# A nanobody on the surface of ribonuclease VapC

The nanobody covers a largely helical surface of the bacterial ribonuclease VapC, where aromatic and aliphatic side chains lie among charged residues and short loops. All structures and binding outcomes here are computational estimates, and none has been measured.

Target sequence: MIAIDTNVLVRFLTQDDPDQARAATNLMNGLGESDPGFVCREVVVELVWVLERAYGFGRSDVARALEGLLSAAEIVVEAADDVGRTAFRYREGGFGFADLMIAAAARRQDAVPLVTFDRKAARIPGVELLTH

Starting nanobody: QVQLQESGGGLVQPGGSLRLSCAASGFTFSDYPMYWVRQAPEKGLEWVSTISSDGSETYYKDSVKGRFTVSRDNAKNTLYLQMNSLKPEDAAQYYCARIDLGFGFGSGTFYRGQGTQVTVSS

In silico complex, binder last:
Amino acid sequence: MIAIDTNVLVRFLTQDDPDQARAATNLMNGLGESDPGFVCREVVVELVWVLERAYGFGRSDVARALEGLLSAAEIVVEAADDVGRTAFRYREGGFGFADLMIAAAARRQDAVPLVTFDRKAARIPGVELLTH
Amino acid sequence: QVQLQESGGGLVQPGGSLRLSCAASGFTFSDYPMYWVRQAPEKGLEWVSTISSDGSETYYKDSVKGRFTVSRDNAKNTLYLQMNSLKPEDAAQYYCARIDLGFGFGSGTFYRGQGTQVTVSS
Repeated sequence: MIAIDTNVLVRFLTQDDPDQARAATNLMNGLGESDPGFVCREVVVELVWVLERAYGFGRSDVARALEGLLSAAEIVVEAADDVGRTAFRYREGGFGFADLMIAAAARRQDAVPLVTFDRKAARIPGVELLTH
Repeated sequence: QVQLQESGGGLVQPGGSLRLSCAASGFTFSDYPMYWVRQAPEKGLEWVSTISSDGSETYYKDSVKGRFTVSRDNAKNTLYLQMNSLKPEDAAQYYCARIDLGFGFGSGTFYRGQGTQVTVSS
């Protein structure tokens, strides 16, 4: 099992650099259920940020790409249930993907409430605003 | 087959303006969001702007917000980029693009034209 970094996924998903996209595609095509690729949570969060900020993709397109990775038998996504629920919530709008993932991690650890200065993030269930 | 052809590039002074056009054919243009990307010498591609399929939503790289305006005419299958207050750092080969983001275990597909050169003399 190998780990897959953000830029490999970006080249694969966009195909916008011919040489790197070909290398990424060859790598992805060599994966299987018995020898999968691993995508950690940090890569998932970075991937969303890159697709939004560097490529300007909308929430629906980004969420669909994540759902595709989650459904692939050749890919193991860290905390896949959290990523899947986060992708659904993210598609609905109103919250950033990173904020939703941080809140999901806090809930999985039973470390609630998650405390923040961010008024928007505090509206996420299980998150509270830290006041002075 | 997807065909995209950019035009309208040229040489301008800092603070000047250009309007780029992109003629699209070989697909139902009005069904797809469209992109402007650019490439400066010895650098990778950089996203500039996105416009939704019906033109109702637009998105911009932070460094071009307020200076660039993306638009489309779905009746003419044409994408536009109005560039105002041009800076030396905006000099690049500009491409219009259709990016079919990968879904499932399928790779994406990147379509672009040959590009049009924007040069900003300092």

Numbering is sequential along each chain, not by an antibody scheme. Each mutant is made from, and compared with, the best design so far, called the incumbent.

## F103L/G108Q

In the binder's CDR3, F103 rests against target R64, and G108 forms backbone hydrogen bonds with target F12 and L13. The double mutant, set against the incumbent, is predicted to bind far more weakly and is dropped. It has no reliable pose, and the two mutations' effects cannot be separated.

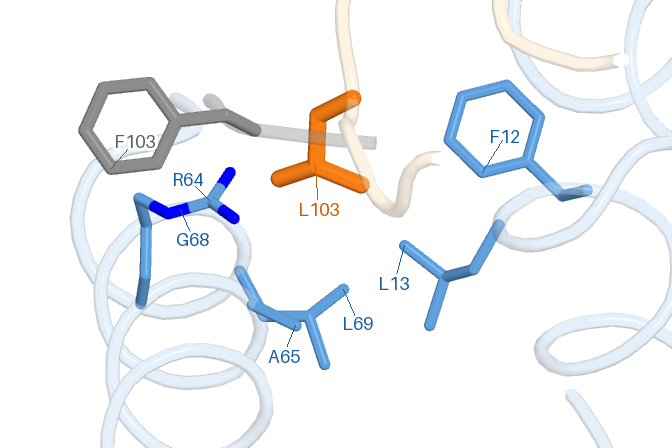
F103L near target F12, L13 and R64, with the old side chain gray, the new one orange and target residues blue. In every panel, a dashed line is a polar contact in that particular model; the description keeps to bonds found in a majority of the models.

## I99R/F105W

Also in CDR3, I99 contacts target T14, Y55 and F57, while F105 lies against target M28, A72, E74 and I75. Computed binding is about unaltered, and the incumbent stays.

R99 keeps Y55 and F57, but W105 finds no steady partner and binder G108 loses its bond to target L13. Binder F103 moves from target R64 to F12, binder T50 bonds to the backbone of target G56, and binder K65 nears the like-charged target R53. Gains and losses may cancel.

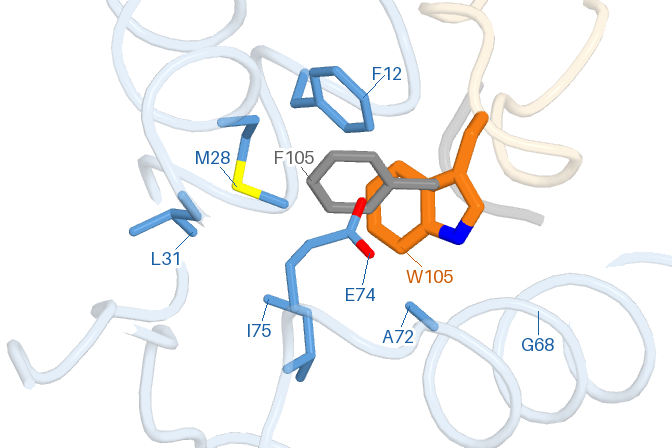
F105W beside target M28, A72, E74 and I75.

## G108Y

Tyrosine replaces the glycine bonded to target F12 and L13. This leaves the nanobody a much weaker predicted binder and is not kept. No dependable pose emerges, perhaps because a ring cannot fit where the backbones meet.

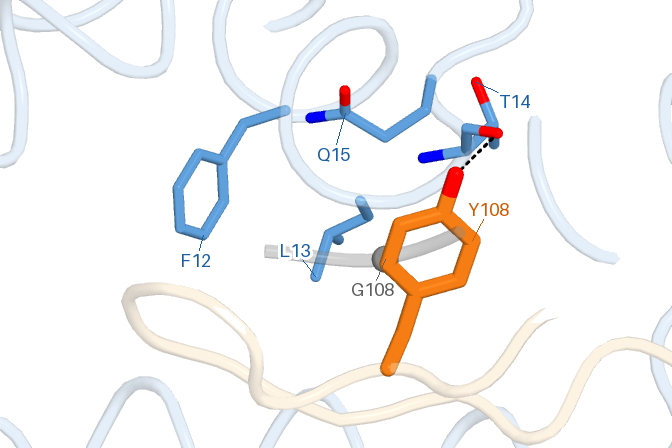
G108Y beside target F12, L13, T14 and Q15.

## F110Q

CDR3 residue F110 lies against the target's loop residues Q15 and D16. Set against the incumbent, F110Q is a weaker binder in the model and is discarded. Its placement is uncertain, but flexible glutamine may replace the ring's packing poorly.

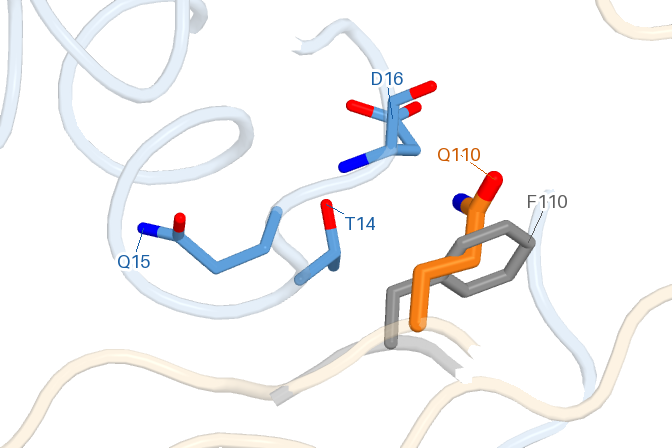
F110Q beside target T14, Q15 and D16.

## T109D

T109, in CDR3, only grazes target T14 and Q15. The computation gives T109D essentially unaltered binding, so threonine stays. Aspartate makes the same glancing contacts, suggesting that this side chain contributes little.

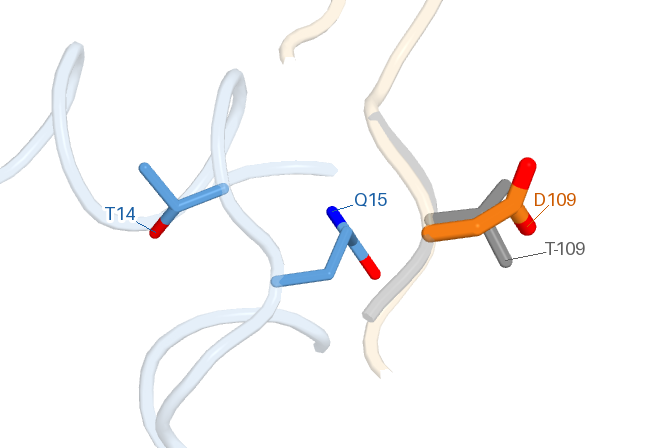
T109D beside target T14 and Q15.

## F110T

Threonine replaces the ring that covers target Q15 and D16. F110T leaves the nanobody an equally good predicted binder, without displacing the incumbent. T110 contacts D16 and hydrogen-bonds to the backbone of target T14, which may repay the lost aromatic packing.

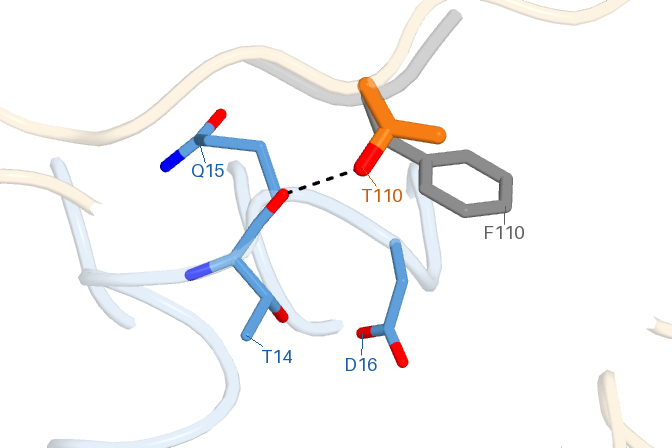
F110T beside target T14, Q15 and D16.

## G108M

Methionine adds a flexible side chain where the binder's backbone meets target F12 and L13. Compared with the incumbent, the mutant is expected to bind far more weakly and is dropped. Its pose is unresolved, and flexibility apparently does not make a side chain acceptable here.

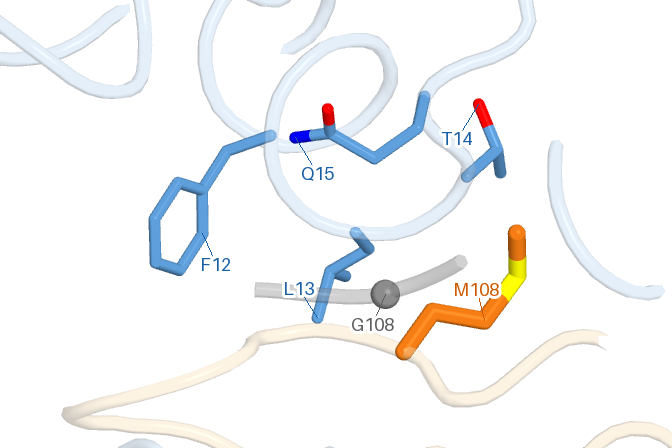
G108M beside target F12, L13, T14 and Q15.

## G102Y

Another CDR3 glycine, G102, shares a backbone hydrogen bond with target L13. Computed binding is weaker for G102Y, and glycine stays. The new contacts cannot be trusted, but tyrosine may crowd that bond or disfavor the loop's shape.

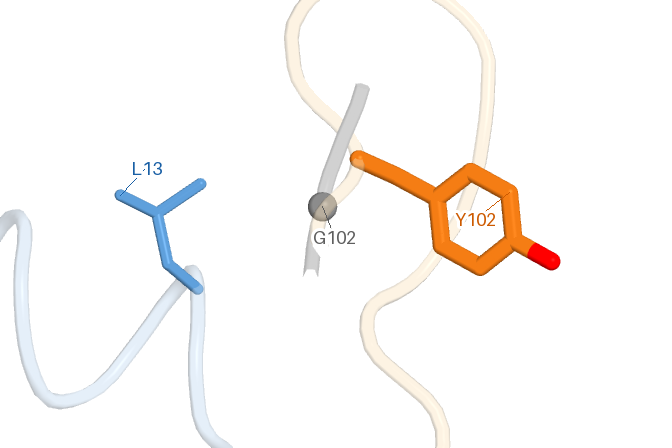
G102Y beside target L13.

## T50I/S107T

T50 in CDR2 brushes target Y55 and G56, and S107 in CDR3 sits against target F12 and Q15. The pair leaves predicted binding about the same and is not carried forward. I50 skims target A54 and Y55, T107 adds target T25, and binder Y35 loses target F57. These small changes may offset one another.

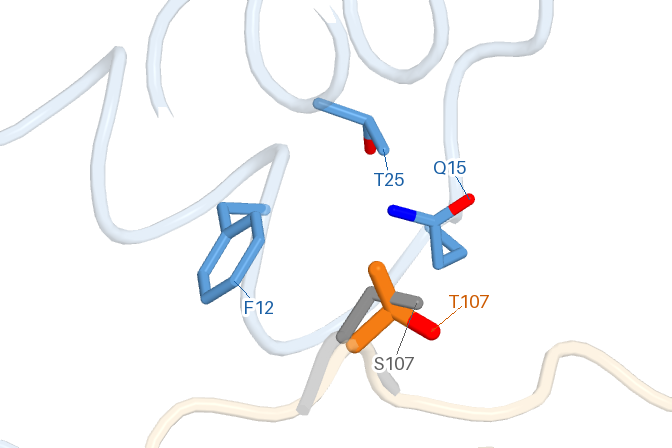
S107T beside target F12, Q15 and T25.

## F110R

Arginine replaces the phenylalanine lying on target Q15 and D16. Against the incumbent, this mutant is modelled as a far weaker binder and is rejected. Although D16 offers an opposite charge, no reliable pose forms. Taken with glutamine and threonine, the result suggests that long, flexible polar side chains suit this site poorly.

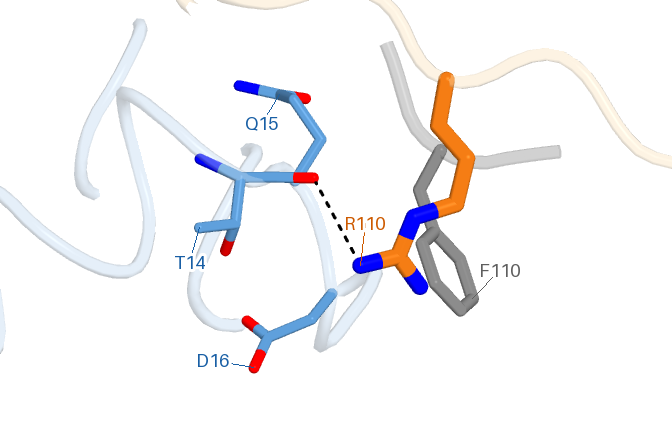
F110R beside target T14, Q15 and D16.

## G108A

Alanine adds just a methyl group to the glycine bonded to target F12 and L13. The calculation gives much weaker binding, and the incumbent stands. As with every other replacement here, the pose is uncertain. The position probably needs glycine's lack of a side chain, its wider range of backbone angles, or both.

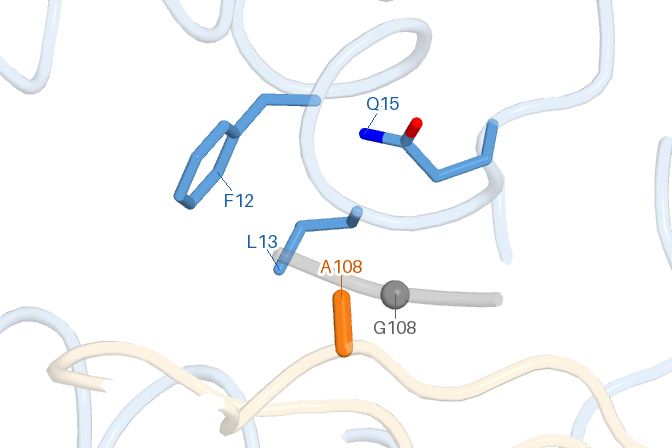
G108A beside target F12, L13 and Q15.

## T50F

Phenylalanine replaces the threonine that lightly touches target Y55 and G56. T50F leaves the nanobody a weaker predicted binder and is set aside. No convincing pose is found; the ring may be too bulky for a space that accepts isoleucine.

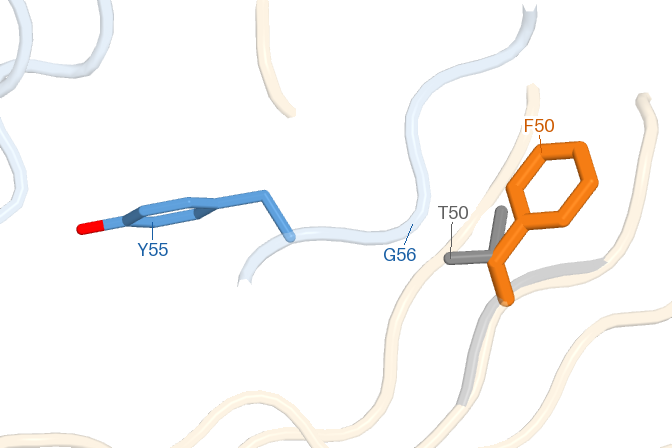
T50F, laid onto the incumbent's pose, beside target Y55 and G56.

## S107P

Proline replaces the serine resting on target F12 and Q15. Set against the incumbent, S107P is a stronger predicted binder and takes its place. P107 has the same partners, so the contacts do not explain the gain. Proline restricts the backbone and may hold CDR3 nearer its bound shape.

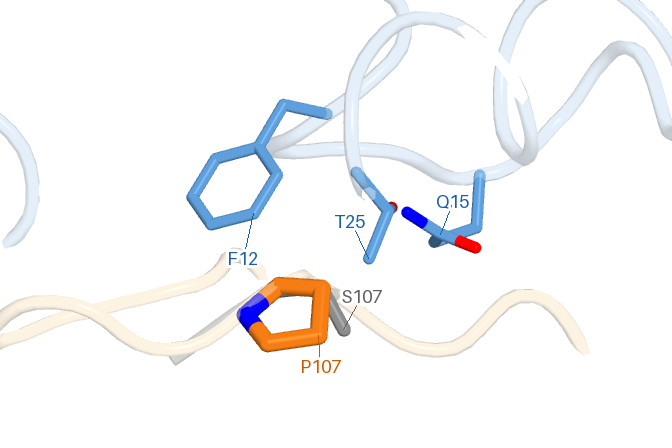
S107P beside target F12, Q15 and T25.

## T109L

In the new incumbent, T109 still just reaches target T14 and Q15. Computed binding is effectively unchanged for T109L, which is not adopted. Leucine touches them as lightly as aspartate does, so neither charge nor hydrophobicity seems to matter much here.

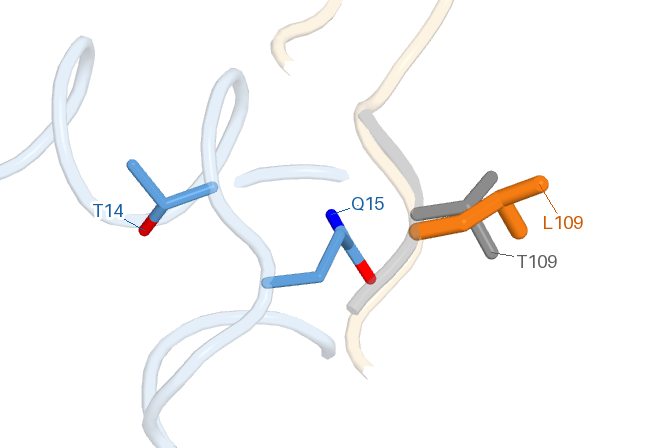
T109L beside target T14 and Q15.

## T50V/F105M

Binder T50 grazes target Y55 and G56, while binder F105 now covers target M28, L31, A72, E74 and I75. The pair leaves the nanobody a stronger predicted binder, and both mutations join S107P.

V50 brushes only Y55, M105 keeps all the ring's partners except L31, and binder F103 gains target G68. Valine may suit the neighboring aromatic ring, or pliable methionine may let CDR3 settle better. Neither mutation is tested alone, so neither can take the credit.

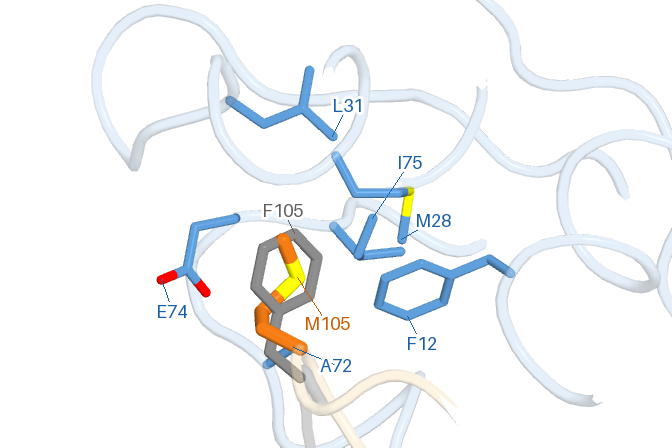
F105M beside target M28, L31, A72, E74 and I75.

## S52N

S52, in CDR2, has no lasting contact with the target. Relative to the incumbent, S52N is predicted to bind more strongly and is carried forward. N52 just reaches target G56, and binder P33 now packs there too. Meanwhile binder W47 leaves target A54, and binder G108 loses its bond to target L13. A closer fit around G56 may outweigh those losses.

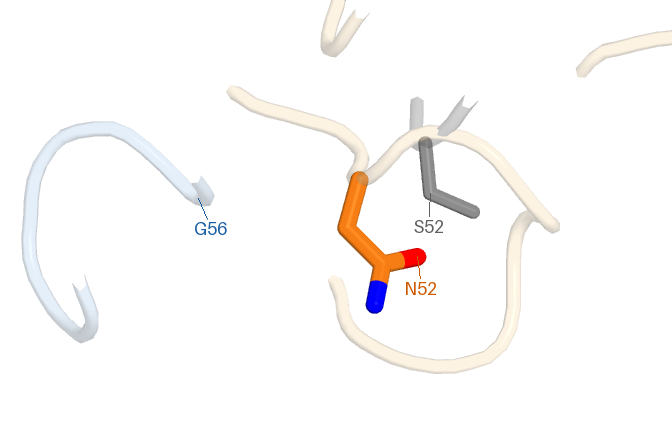
S52N beside target G56.

## I99V

Valine shortens by one carbon the isoleucine that contacts target T14, Y55 and F57. Computed binding is far weaker, and isoleucine stays. V99 keeps T14 and F57 but loses Y55. Binder W47, L101 and G108 gain contacts with target A54, A65 and L13, respectively, apparently without compensating. Reaching Y55 may be what matters, since arginine also reaches it in the tolerated I99R/F105W mutant.

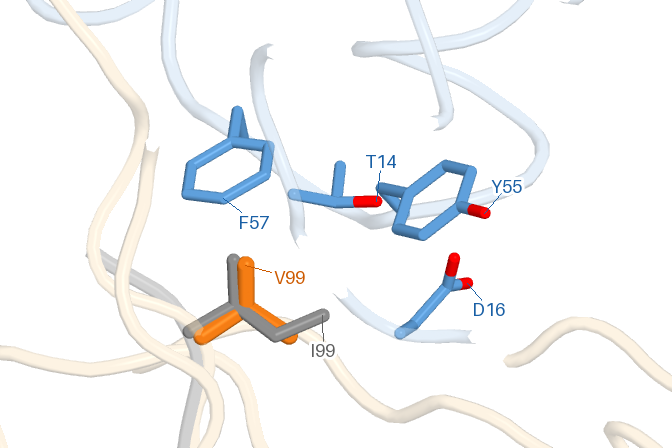
I99V beside target T14, D16, Y55 and F57.

## The resulting design

The best design carries T50V/S52N/F105M/S107P. It has a confidently modelled interface and is predicted to bind far more strongly than the starting nanobody.

Final sequence: QVQLQESGGGLVQPGGSLRLSCAASGFTFSDYPMYWVRQAPEKGLEWVSVINSDGSETYYKDSVKGRFTVSRDNAKNTLYLQMNSLKPEDAAQYYCARIDLGFGMGPGTFYRGQGTQVTVSS

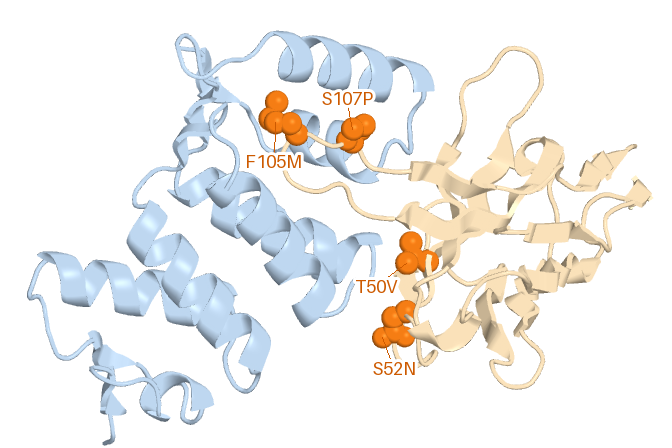
The final complex, with the target pale blue, the binder pale orange and the side chains that differ from the start as orange spheres.

## What VapC wants from a binder

The predictions favor an interface carried by CDR3, with glycines at 102 and 108 bonding to the backbones of target L13 and F12. Hydrophobic side chains surround them: I99 on target T14, Y55 and F57, L101 on target L13, L51 and F57, and F103 on target R64 and G68. Proline is favored at 107, and methionine at 105 together with valine at 50. Around target Y55 and G56, binder P33, Y35 and N52 extend the contact. Position 110 accepts a packing phenylalanine or a hydrogen-bonding threonine, and 109 appears permissive.

The predictions disfavor replacing the binder's glycine at 108, even with alanine, as well as an aromatic ring at 50 or 102, a long polar side chain at 110, and a residue at 99 too short to reach target Y55.